# Binding a helix and loop on an EthD domain

A surface rich in alanine and glycine offers a binder few side chains to grip. This site, on an EthD domain-containing protein from Actinomycetes, combines such a helix with a neighbouring loop and strand, so a partner must cover small nonpolar groups while accommodating polar backbone and scattered charges.

Target sequence: MARTIMMVFTNPRSAEQEAEYNAWYNQVHLKELLDVPGVVAATRYRVAEGAGTTEPSHRYVALYEVEGEPAAVFGALATRTADMSMSPALDTEGAQVVFWEAIDGGSLSR

Starting binder, 66 residues: KVITFKELKEILKNAPPDERSASRAFFKFWGIIQQFNKNGGGIDSEEMEELKELFREYIERFLESQ

Folding the sequences together gives this model.
């Protein structure tokens, strides 16, 4: 598992565009992100219904495993953004990106 | 709210090279690309190339400040 992950929190622009947003994200956007130097894996999640989630800011998150310095990966992503396909179904105004680093001793498993 | 070419140009020229500003600029640039892909959105190819150059220059300043 990579010691750094990048989470991109997004929403579809509207309920009517949600299917289009998911199709574009899964079929086009994830591949574009995987072409960014330092991005090595991509997985998407949606808010699970009925699990007690309280007032989430976003309904979807894309989790990317990242190798290298976070700022360098962000810069590489940023320079490639101009060539990416941006679906009209994506709400860009509310999108957020956060880089997370693993904490020593912060992992257990069964 | 859809950002205009002129608004993003000014942001890229003036914003400080910190993480919050860079993240905001990045997603506003996504919005412009989204508009451009939708029949140009009032942005011609020369304007888009100018904006791409400004964005790269801004990201370089951000990287240098890290």
């Amino acid at each position: 598992m990579a010691r750094t992950i990048m989470m991109v929190f997004t929403n579809p622009r509207s309920a009517e565009q949600e299917a289009e947003y998911n199709a574009w994200y899964n079929q086009v956007h994830l591949k574009e992100l995987l072409d960014v130097p330092g991005v090595v894996a991509a997985t998407r999640y949606r808010v699970a219904e009925g699990a007690g989630t309280t007032e989430p800011s976003h309904r979807y998150v894309a989790l990317y495993e990242v190798e290298g310095e976070p700022a360098a990966v962000f810069g590489a992503l940023a320079t490639r953004t101009a060539d990416m396909s941006m679906s009209p179904a994506l709400d860009t105004e509310g999108a957020q990106v956060v880089f997370w680093e693993a904490i020593d001793g912060g992992s257990l498993s069964r | 709210k859809v950002i205009t070419f002129k608004e993003l140009k000014e942001i890229l020229k003036n914003a400080p090279p910190d993480e919050r500003s860079a993240s905001r600029a990045f997603f506003k640039f996504w919005g412009i690309i989204q508009q451009f892909n939708k029949n140009g959105g009032g942005i011609d190819s020369e304007e888009m190339e100018e904006l791409k150059e400004l964005f790269r220059e801004y990201i370089e300043r951000f990287l240098e400040s890290q």

All structures and binding changes here are computed, and none is measured in the lab. Each step mutates the binder and compares it with the reference, the best design so far.

## Facing the target helix

Step 1 puts isoleucine in place of Val2, leucine in place of Phe26 and arginine in place of Gln66, for a predicted gain. On the binder's second helix, Leu26 covers the same target residues as the ring did (Phe74, Leu77, Ala78 and Thr81), so an aliphatic group seems sufficient. The other two positions keep their contacts, and no single mutation can be credited. All three enter the reference.

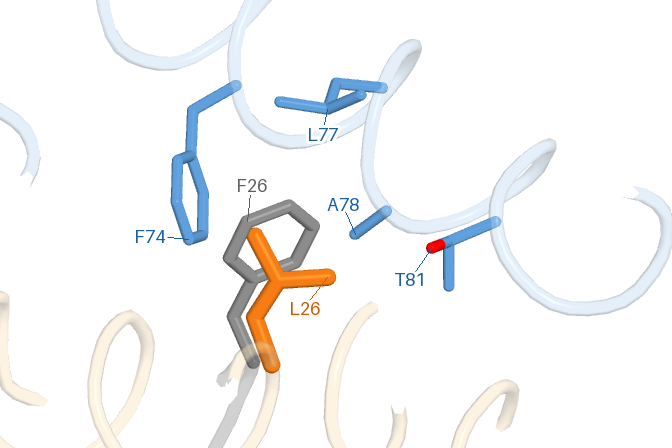
Leucine in place of Phe26 beside target Phe74, Leu77, Ala78 and Thr81, with the old side chain gray, the new one orange and the target blue. Only one of the repeated predictions is pictured each time, with dashes for its possible hydrogen bonds; the discussion ignores those that don't recur across predictions.

Tyrosine in place of Phe29 and methionine in place of Leu63 make step 2 a predicted loss. Tyr29 keeps target Thr81 but leaves Ala82, and its hydroxyl finds no partner there. Met63 meets target Gly75 as leucine does.

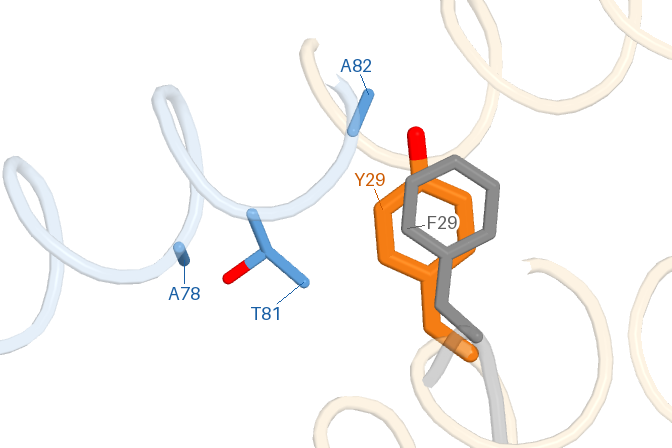
Tyrosine in place of Phe29, near target Ala78, Thr81 and Ala82.

Step 3, with tryptophan in place of Phe55 and leucine in place of Phe62 on the third helix, brings a predicted loss. Trp55 adds a hydrogen bond to the backbone of target Ala78, and Leu62 still meets target Phe74. However, binder Leu26 and Leu63 each lose a contact, suggesting disturbed packing nearby.

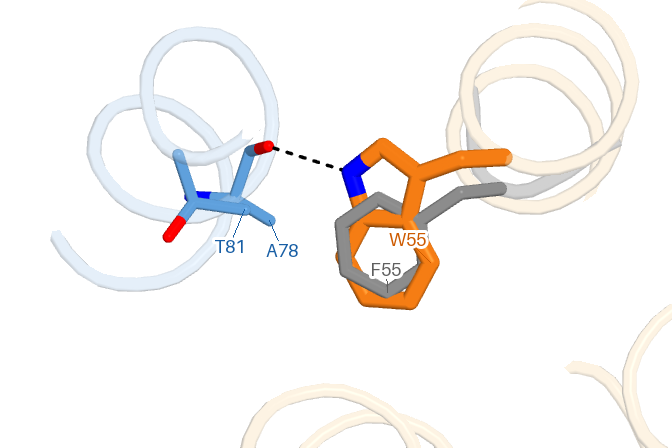
Tryptophan in place of Phe55, beside target Ala78 and Thr81.

## The strand and the flanks of the helix

In step 4, leucine in place of Phe27 and phenylalanine in place of Arg66 give a large predicted loss. The reference lays Phe27 across target Ala95, Gln96 and Val97, and Arg66 against Ala71. The mutant cannot be placed reliably, so its contacts are unknown.

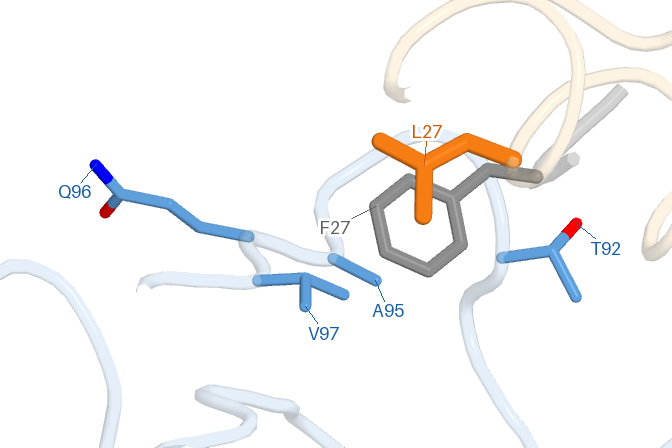
Leucine in place of Phe27, near target Ala95, Gln96 and Val97.

Step 5 has leucine in place of Lys1 and valine in place of Ala22, and the predicted loss is large. The backbone hydrogen bond from binder position 1 to target Glu93 disappears. Val22 still touches target Phe74, but nearby packing thins, perhaps because a branched side chain crowds the spot.

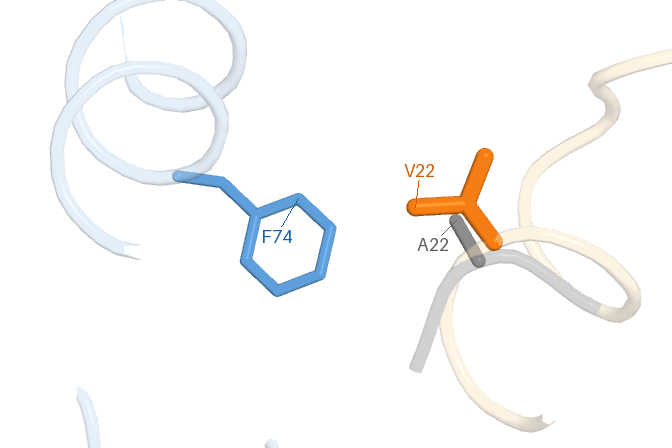
Valine in place of Ala22, beside target Phe74.

Glycine in place of Ala22, tryptophan in place of Phe27 and isoleucine in place of Leu63 produce a large predicted loss in step 6. No trustworthy complex emerges. Glycine removes the methyl facing target Phe74 and tends to weaken helices, while tryptophan may overfill the space by the strand.

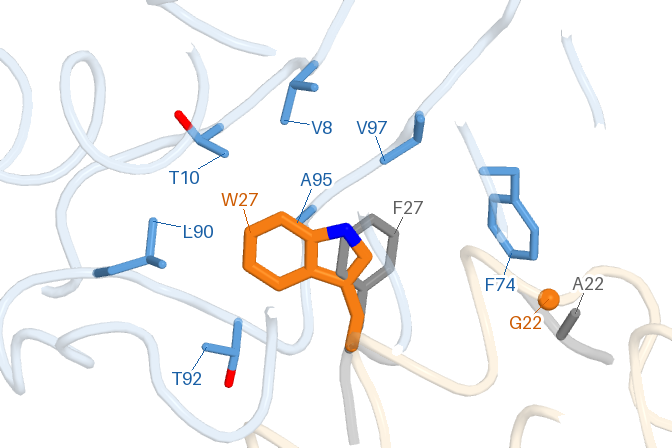
Tryptophan in place of Phe27 and glycine in place of Ala22, with target Phe74, Ala95 and Val97.

For step 7, valine in place of Ile59 and isoleucine in place of Leu63 yield a predicted loss. Val59 keeps target Ala78 and adds Gly75, whereas Ile63 only grazes Gly75 and Ala71. Branching near the backbone may limit its reach toward this flat surface.

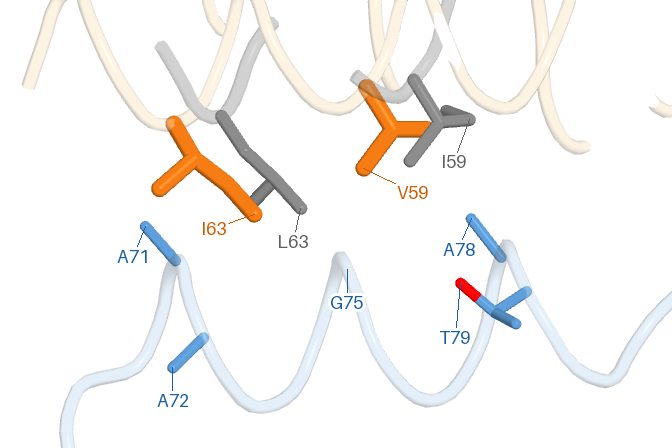
Valine in place of Ile59 and isoleucine in place of Leu63, along target Ala71, Gly75 and Ala78.

Step 8 combines lysine in place of Arg24, isoleucine in place of Leu26 and arginine in place of Leu63, with a large predicted loss. Lys24 drops arginine's hydrogen bonds to the backbone of target Glu93 and Ala95, and Ile26 leaves target Leu77 and Thr81. Binder Trp30 also shifts. New polar contacts, including one from Arg63 to target Thr79, apparently do not compensate.

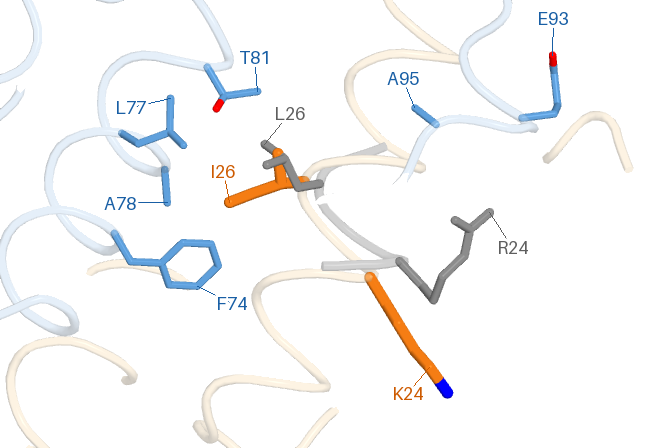
Isoleucine in place of Leu26 and lysine in place of Arg24, with target Leu77, Thr81, Glu93 and Ala95.

With proline in place of Phe5 and glutamine in place of Phe55, step 9 shows a predicted gain. Position 5 has no stable target contact either way. Gln55 gives up target Thr81 but hydrogen-bonds to the Ala78 backbone, and binder Lys52 gains a salt bridge with target Asp83. Trp55 makes a similar hydrogen bond in step 3, so that bond alone is an unlikely explanation. Both mutations are kept.

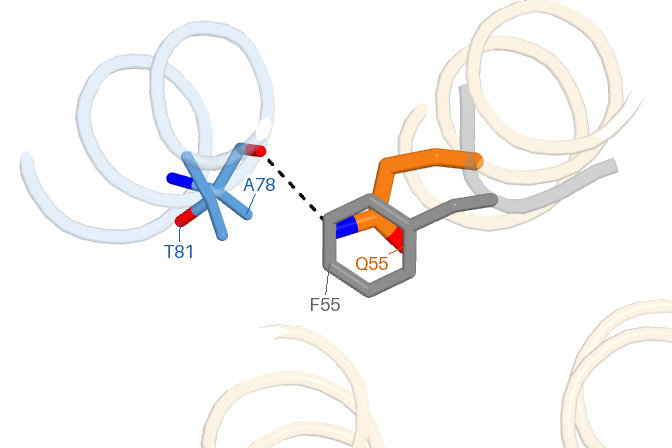
Glutamine in place of Phe55, beside target Ala78 and Thr81.

Step 10 uses valine in place of Ala22, isoleucine in place of Phe29 and tyrosine in place of Ile59, at a large predicted loss. The binding arrangement becomes uncertain. Val22 recurs from step 5, and tyrosine may be too bulky where isoleucine rests on target Gly75 and Ala78.

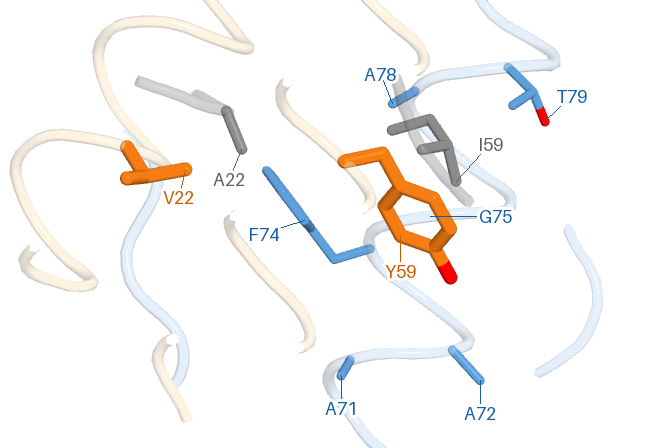
Tyrosine in place of Ile59 and valine in place of Ala22, with target Phe74, Gly75 and Ala78.

## The loop and both ends of the helix

A predicted loss follows tyrosine in place of Ile2 and asparagine in place of Gln34 in step 11. Glutamine hydrogen-bonds to target Arg13 and the backbone of Ser87 and Leu90. Asparagine, one carbon shorter, keeps only the Ser87 bond, which suggests that reach matters. Tyr2 gains packing against target Arg13.

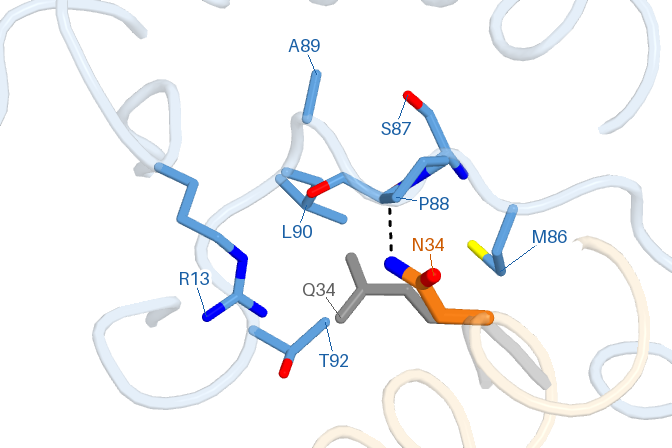
Asparagine in place of Gln34, near target Arg13, Ser87 and Leu90.

Step 12 places leucine instead of Gly31 and arginine instead of Lys52, giving a large predicted loss. Arg52 retains the charge and target Ala82 but loses the Asp83 salt bridge. Leu31 only brushes target Thr92 and Glu93, and its bulk may displace neighbouring binder Trp30, which loses target His29 and Leu90.

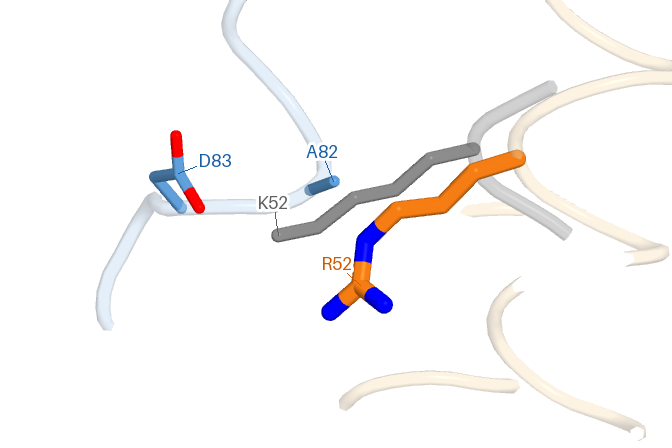
Arginine in place of Lys52, beside target Ala82 and Asp83.

Arginine in place of Lys1, histidine in place of Ile59 and arginine in place of Leu63 lead to a large predicted loss in step 13. Arg1 scarcely reaches target Glu93. His59 picks up target Phe74 as binder Phe62 loses it, and Arg63 lies on target Ala71 and Ala72. Large polar groups may suit this nonpolar face poorly.

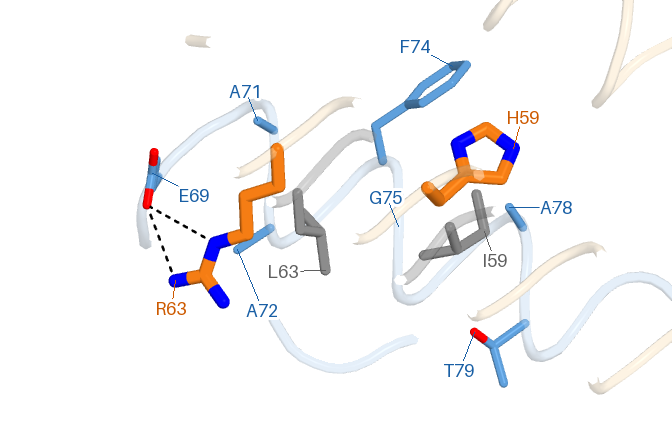
Histidine in place of Ile59 and arginine in place of Leu63, along target Ala71, Ala72, Phe74 and Gly75.

Step 14 introduces arginine in place of Leu26, threonine in place of Ile59 and methionine in place of Phe62. The predicted loss is large, with no dependable model of the complex. A charge facing target Phe74 and Leu77 is a plausible cause, though it is not tested alone.

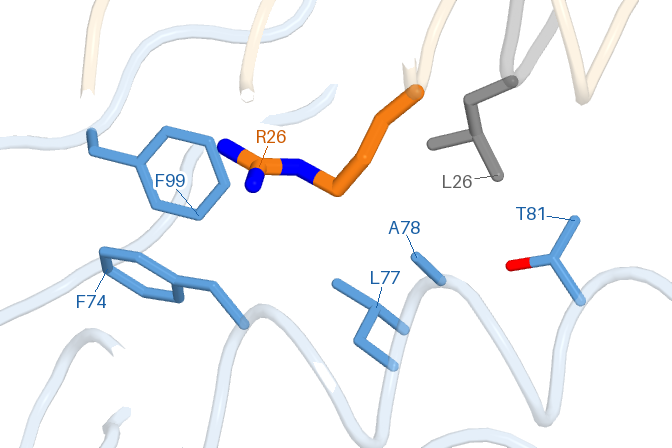
Arginine in place of Leu26, near target Phe74, Leu77, Ala78 and Thr81.

In step 15, histidine in place of Ile33 and arginine in place of Asn37 cause a large predicted loss. His33 keeps target Ala82 and Met86 and trades packing on Thr81 for a backbone hydrogen bond. Arg37 merely skims the loop, and the bridge from binder Lys52 to target Asp83 goes. The contacts explain little of the size of this loss.

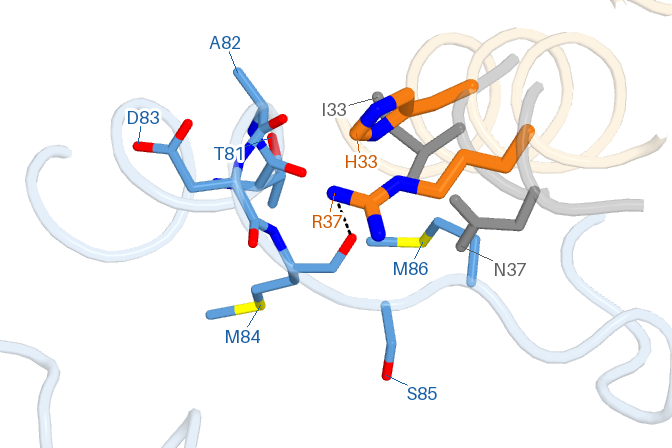
Histidine in place of Ile33 and arginine in place of Asn37, along target Thr81 through Met86.

Tryptophan in place of Phe62 and lysine in place of Arg66 bring a predicted loss in step 16. Both keep target Ala71, and Trp62 keeps Phe74. Farther away, binder Phe29 loses target Thr81 and Trp30 loses target His29, so the larger ring may nudge the binder.

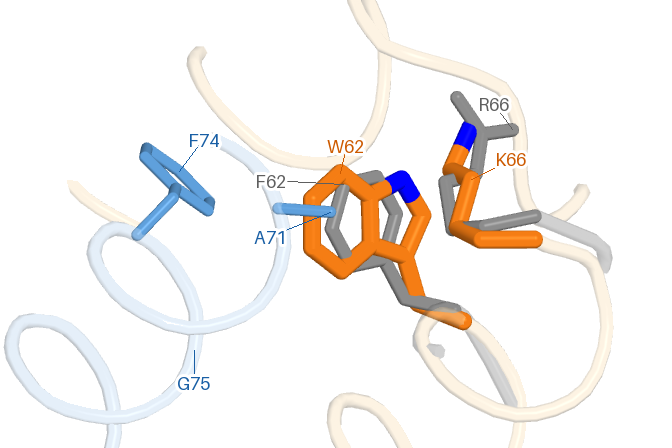
Tryptophan in place of Phe62 and lysine in place of Arg66, with target Ala71 and Phe74.

Step 17, with methionine in place of Trp30 and threonine in place of Ile59, gives a predicted gain. Met30 retains packing on target Thr81 and Met86 but gives up His29, Leu90, Thr92 and the Thr81 hydrogen bond. Thr59 keeps only target Gly75, which binder Leu63 regains. Smaller side chains may seat more easily, but the contacts do not explain the gain. Both carry forward.

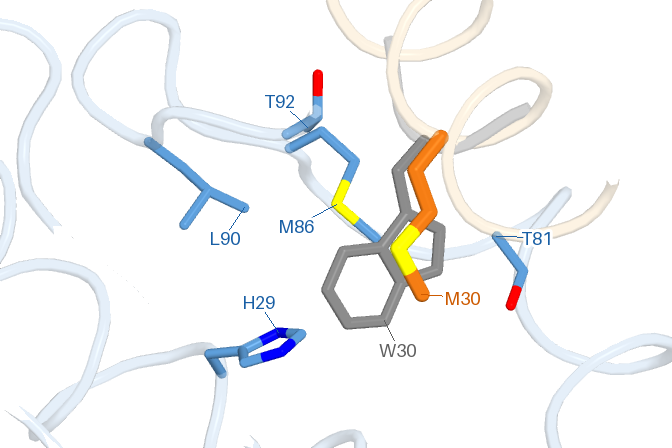
Methionine in place of Trp30, near target His29, Thr81, Met86, Leu90 and Thr92.

For step 18, lysine in place of Phe27 and glutamate in place of Gly31 result in a predicted loss. Lys27 hydrogen-bonds to the backbone of target Glu93 and Ala95 but abandons Gln96 and Val97. Glu31 sits near target Glu93, where like charges probably repel.

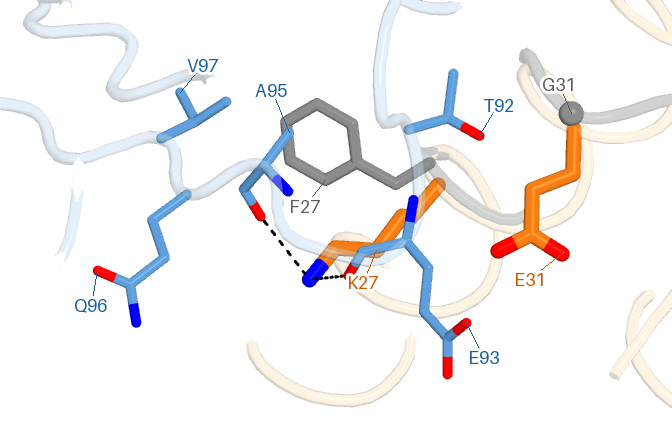
Lysine in place of Phe27 and glutamate in place of Gly31, near target Glu93, Ala95 and Val97.

## The whole interface

The best design comes from step 17, with a confidently modelled interface and a large predicted gain over the start. It carries Ile2, Pro5, Leu26, Met30, Gln55, Thr59 and Arg66.

Final binder: KIITPKELKEILKNAPPDERSASRALFKFMGIIQQFNKNGGGIDSEEMEELKELQREYTERFLESR

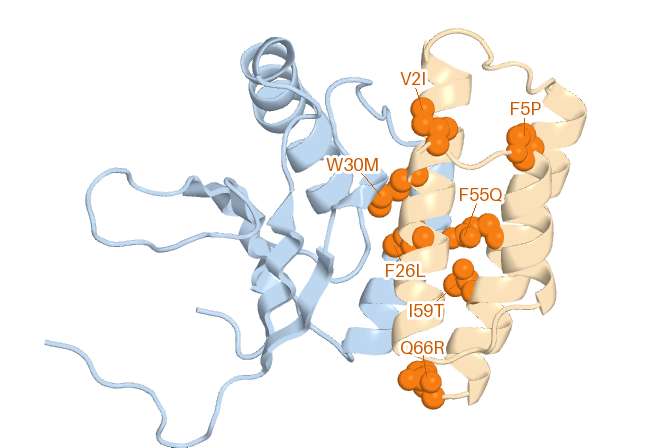
The final complex, with the target pale blue, the binder pale orange and mutated side chains as orange spheres.

The predictions favor close, mostly nonpolar coverage of the target helix: binder Ala22, Leu26 and Phe62 around target Phe74, Leu63 on Gly75, and Phe29, Met30 and Ile33 across Thr81, Ala82 and Met86. They also favor Phe27 on the strand and Gln34 reaching target Arg13 and the loop backbone. Modest polar side chains fit at 55 and 59, and Arg24 and Lys52 appear worth keeping.

Because mutations come in groups, individual preferences remain inferences. The predictions disfavor branching at 22, replacing Gly31, bulky rings at 59, arginine at 26 or 63, and trading nonpolar packing for hydrogen bonds at 27 or 33.